User: The target is the terminus macrodomain insulation protein YfbV from an uncultured Tolumonas species.

Target sequence: MKSFGKTLTHGSDYSSVWPSQPELAPIFPEQRVIYLLNWGKRIIPALIVLSGCLQLQWGNAAHWPTFIASCLFALSLPVQGYYWLGRRADTQLPPSLSRWYFDINQKMNCAPSVNRPSYFDLATTLRKAFEQLDRVFLFQ

Starting minibinder: DKKIIILIILGIEATKTFWKMIKDQEEVTENYFSGKDVDLKEQDKRYKKALKKLIIIFILVFITTL

Here is the predicted structure of the unmutated complex.
């Protein structure tokens, strides 16, 4: 079993490998989750700074616990997203997706790298496939 | 103290909404590759509704912090 920190790191690696193709968005949750996480990396720090600056202007010490609670809330969702990505990356593909994984490798004239592919293996193969093959050919 | 309780409630609701959105999409993935009839337009509608709810929750958290 991986530790919490290792799971988060693995989720970050998975998010980097997942191909950013619009064809995958309505089919796979990974693209939507990664999209939200990428926006969160920009927006959440900005909101924390803005809220902190407004608290300093008001000079109200009674707001300190509320500000800390809000920061914990804002950070909890990205942590959950990366945790889910890390857990999903190590999950074995169901039979239907496993067949698709092997079909993609056959279309690339490549031997599959593993006999029991995970979602991470699928993501790696898909990234290569979108770089080498026509998008219509992939979904045939 | 009231604000902290509100933030906890909003956090719980945001977490529920996020995981429901993920779980719904996971089901769509499995159905799509199993050859079952999948209404991707209806799923996209549900996703956008969940996203709107998450955005509203973030706005409420920001307002509550002030």
């Amino acid at each position: 079993m991986k530790s919490f920190g290792k799971t988060l790191t693995h989720g970050s690696d998975y998010s980097s490998v997942w191909p950013s193709q619009p064809e995958l968005a309505p089919i796979f949750p990974e693209q939507r989750v990664i999209y939200l996480l990428n926006w969160g990396k920009r927006i959440i720090p900005a909101l924390i700074v803005l809220s902190g600056c407004l608290q300093l202007q008001w000079g109200n010490a009674a707001h300190w616990p509320t500000f800390i609670a809000s920061c914990l809330f804002a950070l909890s969702l990205p942590v959950q997203g990366y945790y889910w990505l890390g857990r999903r990356a190590d999950t074995q593909l169901p039979p239907s997706l496993s067949r698709w994984y092997f079909d993609i490798n056959q279309k690339m004239n490549c031997a599959p790298s593993v006999n029991r592919p995970s979602y991470f293996d699928l993501a790696t193969t898909l990234r290569k496939a979108f770089e080498q093959l026509d998008r219509v050919f992939l979904f045939q | 103290d009231k604000k902290i309780i509100i933030l906890i409630i909003l956090g719980i609701e945001a977490t529920k909404t996020f995981w429901k959105m993920i779980k719904d999409q996971e089901e769509v993935t499995e159905n799509y590759f199993s050859g079952k009839d999948v209404d991707l337009k209806e799923q996209d509608k549900r996703y956008k509704k969940a996203l709107k709810k998450l955005i509203i929750i973030f706005i409420l958290v920001f307002i509550t912090t002030l």

All structures, and whether a change strengthens, weakens or preserves binding, are computed rather than measured.

What impact do the binder substitutions F18V, L40K and Q43N have on binding strength?

Advisor: Predicted strength is about the same, so the starting design remains the current lead. Binder F18 rests against target L77, Q80 and G81, whereas the smaller V18 only grazes L77. Binder N43 hydrogen-bonds to the backbone of target P26 instead of to R32, and binder K40 finds no steady partner. New contacts elsewhere, including binder A14 with target L77, may offset the lost ring.

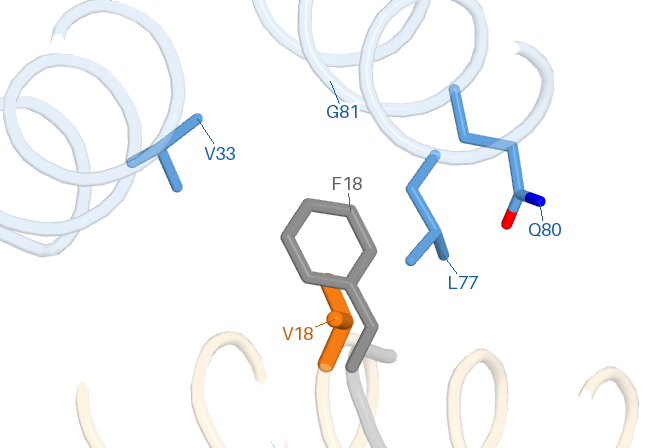
F18V, with the old side chain in gray, the new one in orange, and target V33, L77, Q80 and G81 in blue. Here and below, any dashes link polar atoms that lie close in one sampled model; a bond that most other predictions lack is treated as absent in the text.

User: In what direction, if any, would G11H and L40F move binding?

Advisor: Upward, by prediction, and this becomes the current lead. Binder G11 has no side chain and hardly reaches target F73, while H11 lies against that ring and hydrogen-bonds to target S76. On the binder's second helix, F40 settles onto target P26, which leucine only brushed. Both substitutions plausibly fill unused space, though their shares cannot be separated.

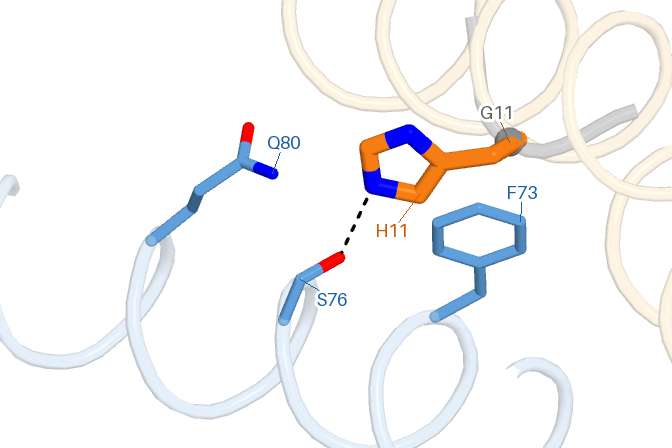
G11H beside target F73, S76 and Q80.

User: Up, down or flat: binding after F18Y, Q25R and F33Y?

Advisor: Down in the predictions, so none is kept. Both tyrosines retain the contacts of the phenylalanines, and binder Y33 adds a backbone hydrogen bond with target S96. Binder Q25 hydrogen-bonds to target R32, but R25 puts a positive charge beside it, and the salt bridge from binder D44 to R32 disappears. Repulsion is a likely cause, although the added hydroxyls may also matter.

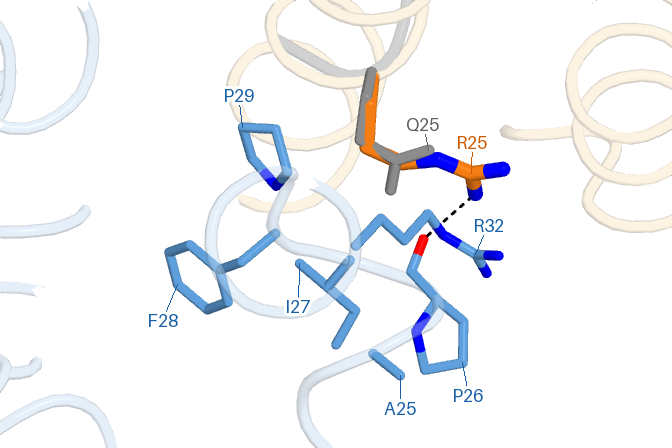
Q25R with target P26, F28, P29 and R32.

User: Characterise the effect of K3R and F58L on binding.

Advisor: Neutral: modelled binding is essentially unaltered, and the current lead stands. Binder R3 keeps the lysine's contact with target T66 and also reaches H63. Binder L58 trades target I44, A74 and L77 for W39 and L47. One set of hydrophobic contacts replaces another, perhaps with little net difference.

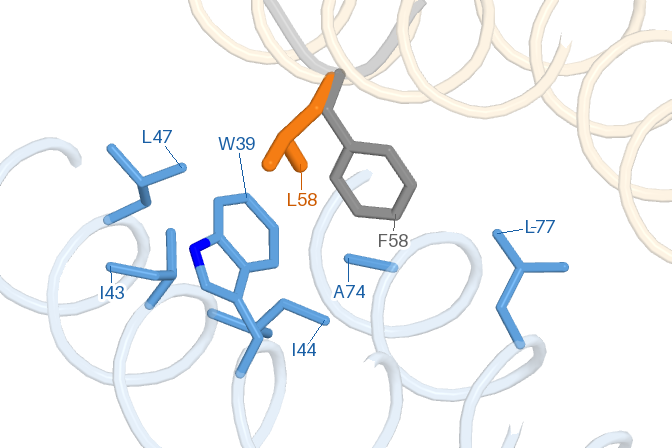
F58L among target W39, I44, L47, A74 and L77.

User: Could T29E, I57N and F58L give the binder a tighter hold?

Advisor: Yes, a tighter hold is predicted, and all three enter the current lead. Binder T29 hydrogen-bonds to the backbone of target I27. E29 gives that up for a salt bridge with target R88, a hydrogen bond to Y119 and contact with L97, despite the like charge of target E30 nearby. Binder position 57 has no steady contact before or after, and L58 again meets target W39 and L47. Since F58L was part of the neutral previous step, E29 is the likeliest contributor, but it is not tested alone.

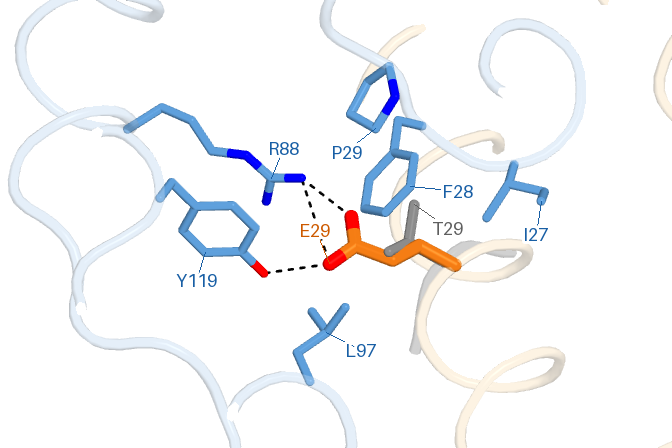
T29E near target I27, F28, R88, L97 and Y119.

User: Identify the impact of I8M, V28A and L54Q.

Advisor: Computed binding strength decreases, and the substitutions are dropped. Binder M8 touches target F73 just as isoleucine does. Binder A28 loses a faint contact with target P26, and the polar Q54 loses leucine's light touch on target L36 and L77. Less hydrophobic surface at the margins may be the cost, but these small changes do not clearly explain the result.

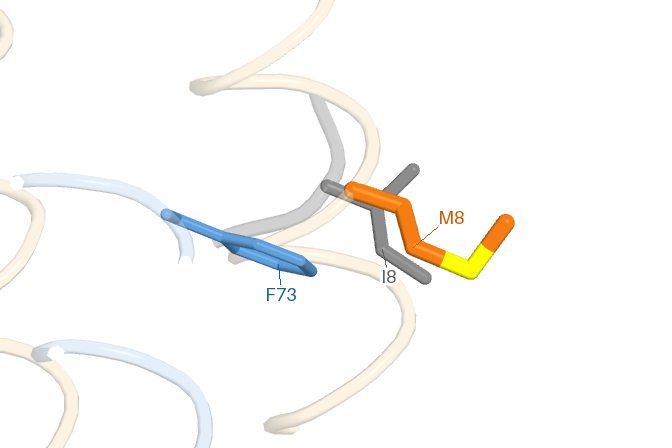
I8M against target F73.

User: Which way, if any, would I8L, K23D and T65A move binding?

Advisor: It is expected to stay put, as does the current lead. Binder L8 has less contact with target F73 than I8, and binder position 23 stays off the interface. Binder A65 preserves the backbone hydrogen bond to target Q55 while shifting from target F67 to T66, and binder L66 gains contact with target L54. Small gains and losses may cancel.

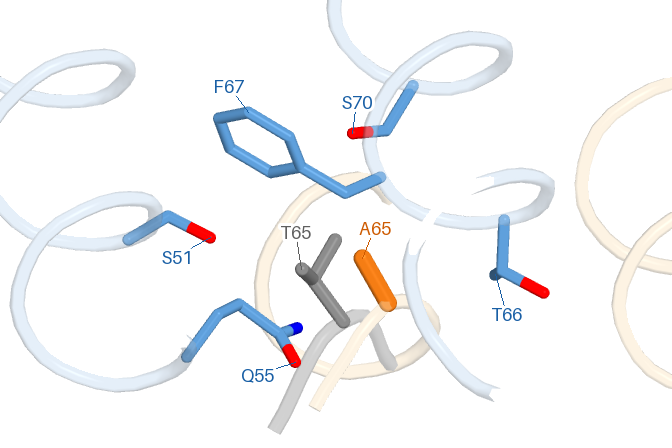
T65A with target Q55, T66 and F67.

User: Is binding up, down or flat after E29N, F33R and L54Y?

Advisor: Far down, as modelled, so the current lead is retained. Binder N29 hydrogen-bonds to the target backbone at I27 and F28 but lacks the glutamate's links to R88 and Y119. Binder F33 sits among target I27, F28, L97 and W100, whereas R33 loses both aromatic neighbours and brings a charge to a hydrophobic patch. Binder Y54 gains contact with target L36 and L77. The losses at 29 and 33 probably dominate, in unknown proportion.

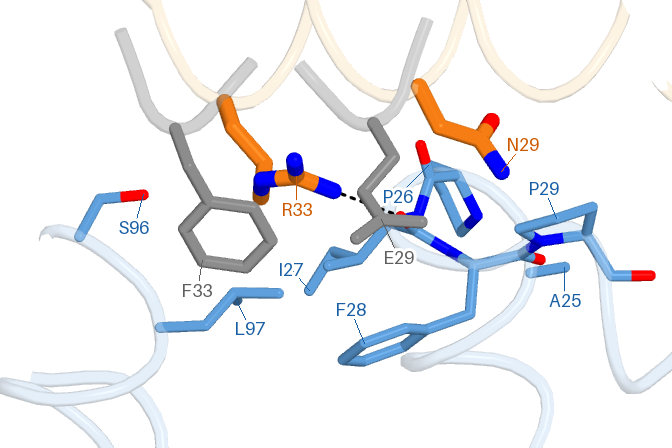
E29N and F33R beside target I27, F28, S96 and L97.

User: How would you characterise the effect of V28L, L51V and T65A?

Advisor: Favourable: predicted binding improves, making this the current lead. The longer binder L28 rests on target I27, which valine only skims, and binder V51 maintains the contact with target L36. Binder A65 again shifts to target T66, with binder L58 and L66 gaining target A74 and L54, respectively. Those shifts also appeared in the neutral step containing T65A, which hints at a role for L28 without isolating it.

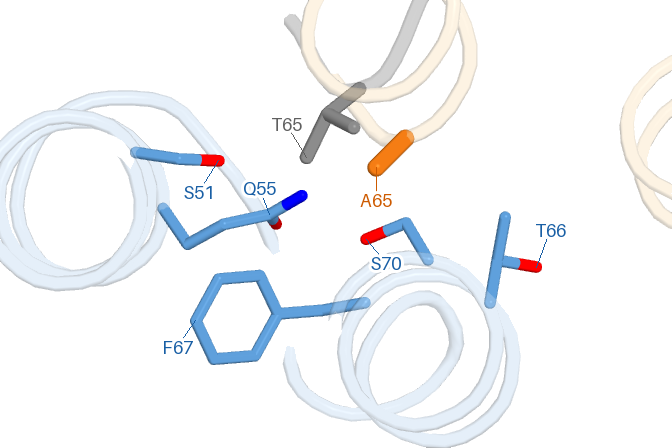
T65A among target S51, Q55, T66, F67 and S70.

User: Could L7I, Q25L and L66Q tighten the hold?

Advisor: No, the modelled hold stays similar, and the current lead is unchanged. Binder I7 keeps target A69, S70 and F73 and adds T66. Binder L25 loses the glutamine's hydrogen bonds to target P26, I27 and R32 but still lies against P29 and R32. At the binder's tail, Q66 adds a hydrogen bond to target S51. The bonds from Q25 appear dispensable in this combination.

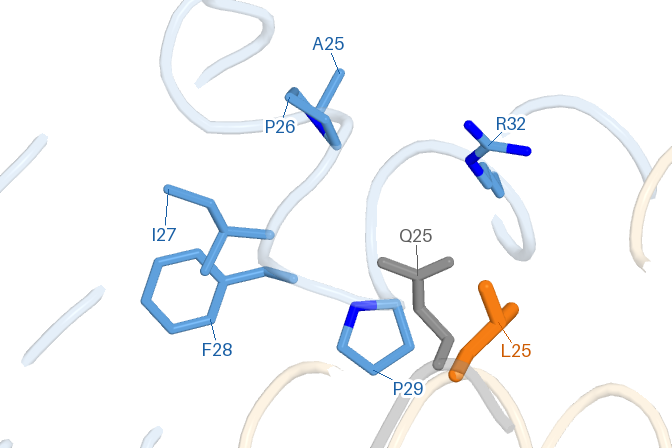
Q25L with target P26, I27, P29 and R32.

User: What is the impact of K20G and L66Q on binding strength?

Advisor: Predicted strength is largely unaffected, so neither is carried forward. Binder position 20 has no stable target contact as lysine or glycine. Binder Q66 stays against target L54, like the leucine, and again bonds to S51. A hydrogen bond at a chain end may be worth little because water competes for it.

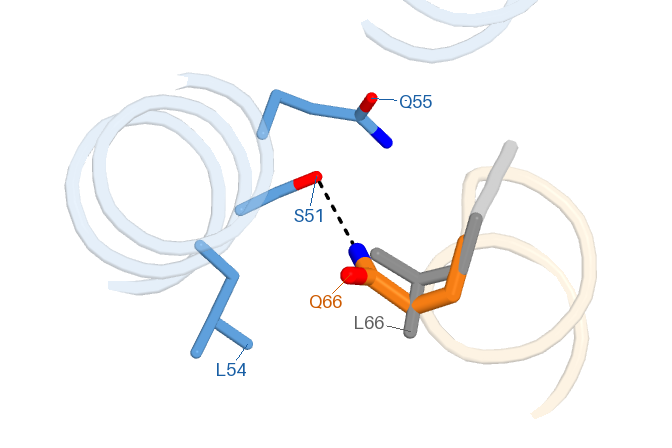
L66Q beside target S51, L54 and Q55.

User: In what direction, if any, would F40D and I55F take binding?

Advisor: Steeply downward in the predictions, and both are discarded. Binder F40 covers target P26 and I27, while the short, charged D40 scarcely reaches P26. Binder I55 leans on target W39, but F55 loses that contact and only brushes I43. Each substitution removes hydrophobic packing, so either or both could account for the fall.

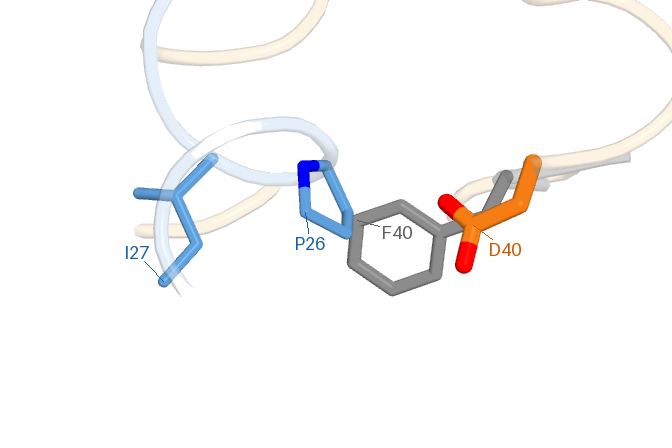
F40D next to target P26 and I27.

User: Up, down or flat after L7G, T15A and V61R?

Advisor: Computed binding is down, leaving the current lead in place. Binder L7 spans target A69, S70 and F73, and glycine holds none of them. Binder R61 reaches those same residues, where valine met only S70, but a charged side chain may be a poor substitute on this largely nonpolar surface. Binder H11 also loses its hydrogen bond to target S76. Binder position 15 makes only marginal contact either way.

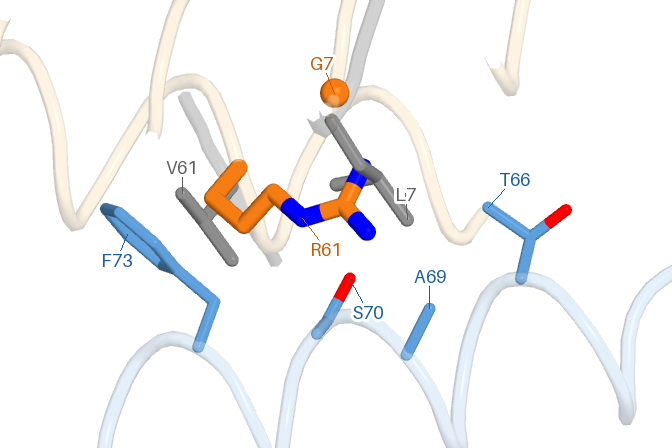
V61R and L7G around target T66, A69, S70 and F73.

User: Characterise the effect of Q25L with L66Q.

Advisor: Neutral: expected binding hardly changes, and the pair is not adopted. Binder L25 again gives up hydrogen bonds while staying against target P29 and R32, and binder Q66 bonds to target S51. The salt bridge from binder E26 to target R88 and the bond from binder H11 to target S76 also vanish, suggesting that neither is essential here.

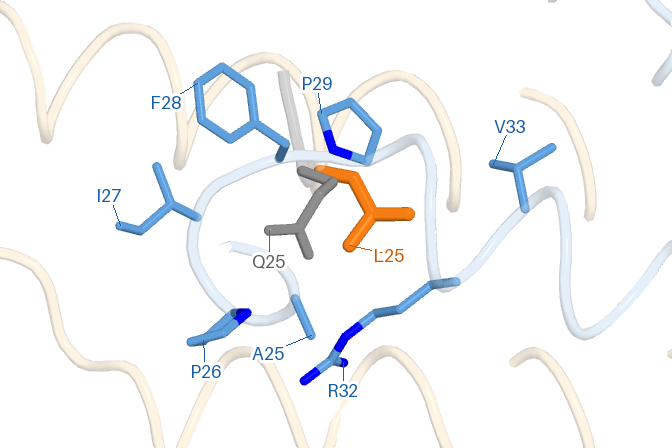
Q25L near target P26, I27, P29, R32 and V33.

User: Might L7I and L66Q give a tighter hold?

Advisor: No, a similar hold is predicted, so the current lead stays. Binder I7 now meets target T66 and A69, losing S70 and F73, while binder A14 and V61 pick up F73. Binder Q66 touches target L54 and bonds to S51. Isoleucine seems an adequate replacement at position 7, perhaps because it retains hydrophobic bulk.

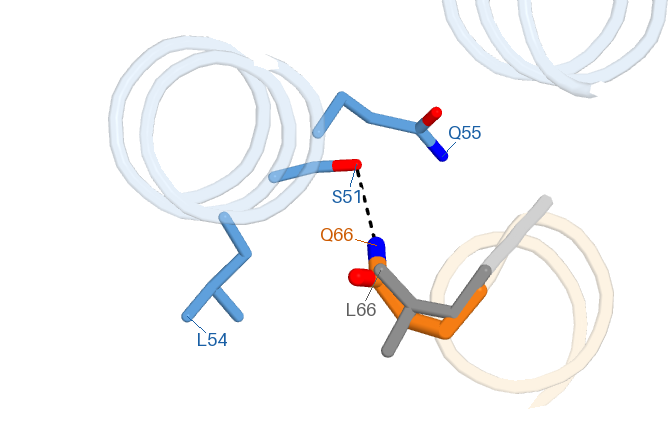
L66Q with target S51, L54 and Q55.

User: Identify the impact of I8V, Q25N and Y47N.

Advisor: Modelled binding strength decreases, and these are set aside. Binder V8 still touches target F73, and binder N47 still touches target R32, though without an aromatic ring. The shorter binder N25 loses all the glutamine's hydrogen bonds and keeps only target P29. Leucine was tolerated without those bonds, so reduced packing around R32 is a more plausible explanation. Binder M21 and I22 also lose target L36 and V33, respectively.

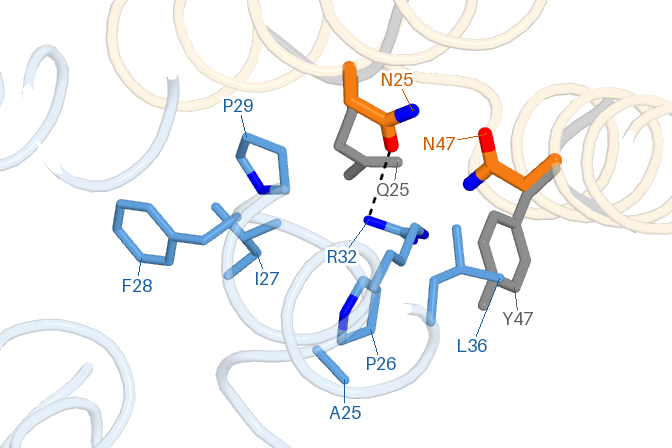
Q25N and Y47N with target P26, I27, P29, R32 and L36.

User: Which design is best overall, and what does this target want from a binder?

Advisor: The best carries G11H, V28L, T29E, L40F, L51V, I57N, F58L and T65A. It is predicted to bind far better than the start, and its interface is modelled with confidence.

Final sequence: DKKIIILIILHIEATKTFWKMIKDQEELEENYFSGKDVDFKEQDKRYKKAVKKLIINLILVFITAL

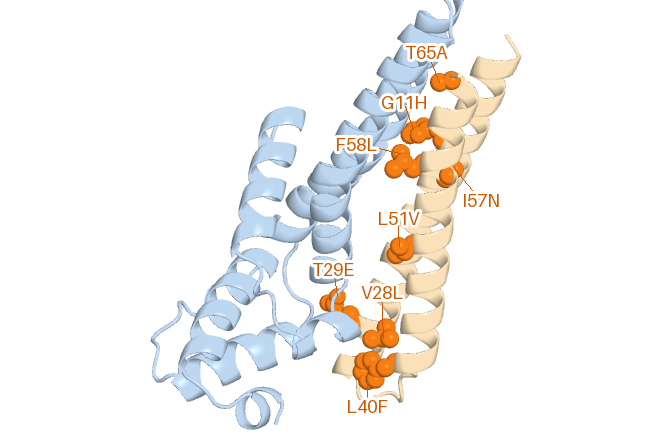
The whole final complex, with the target in pale blue, the binder in pale orange and side chains that differ from the start as orange spheres.

The predictions favor hydrophobic cover over target P26, I27 and F28, supplied by aromatic binder F33 and F40 along with L28 and Y32. Beside that patch, they favor a glutamate at binder position 29 that reaches target R88 and Y119. Target R32 is met by binder Q25, D44 and Y47, with leucine tolerated at 25.

Along the target's helices, the favored binder has leucine or isoleucine at 7, histidine at 11 against target F73 and S76, and nonpolar side chains at 55, 58 and 62 facing target W39 and L47. Binder positions 20 and 23, and the tail at 66, appear permissive.

The predictions argue against charges at binder positions 33 and 40, a positive charge beside target R32, and cutting back the side chains at 7, 25 or 47 until packing is lost. Because every step combines substitutions, these preferences for individual positions remain inferences.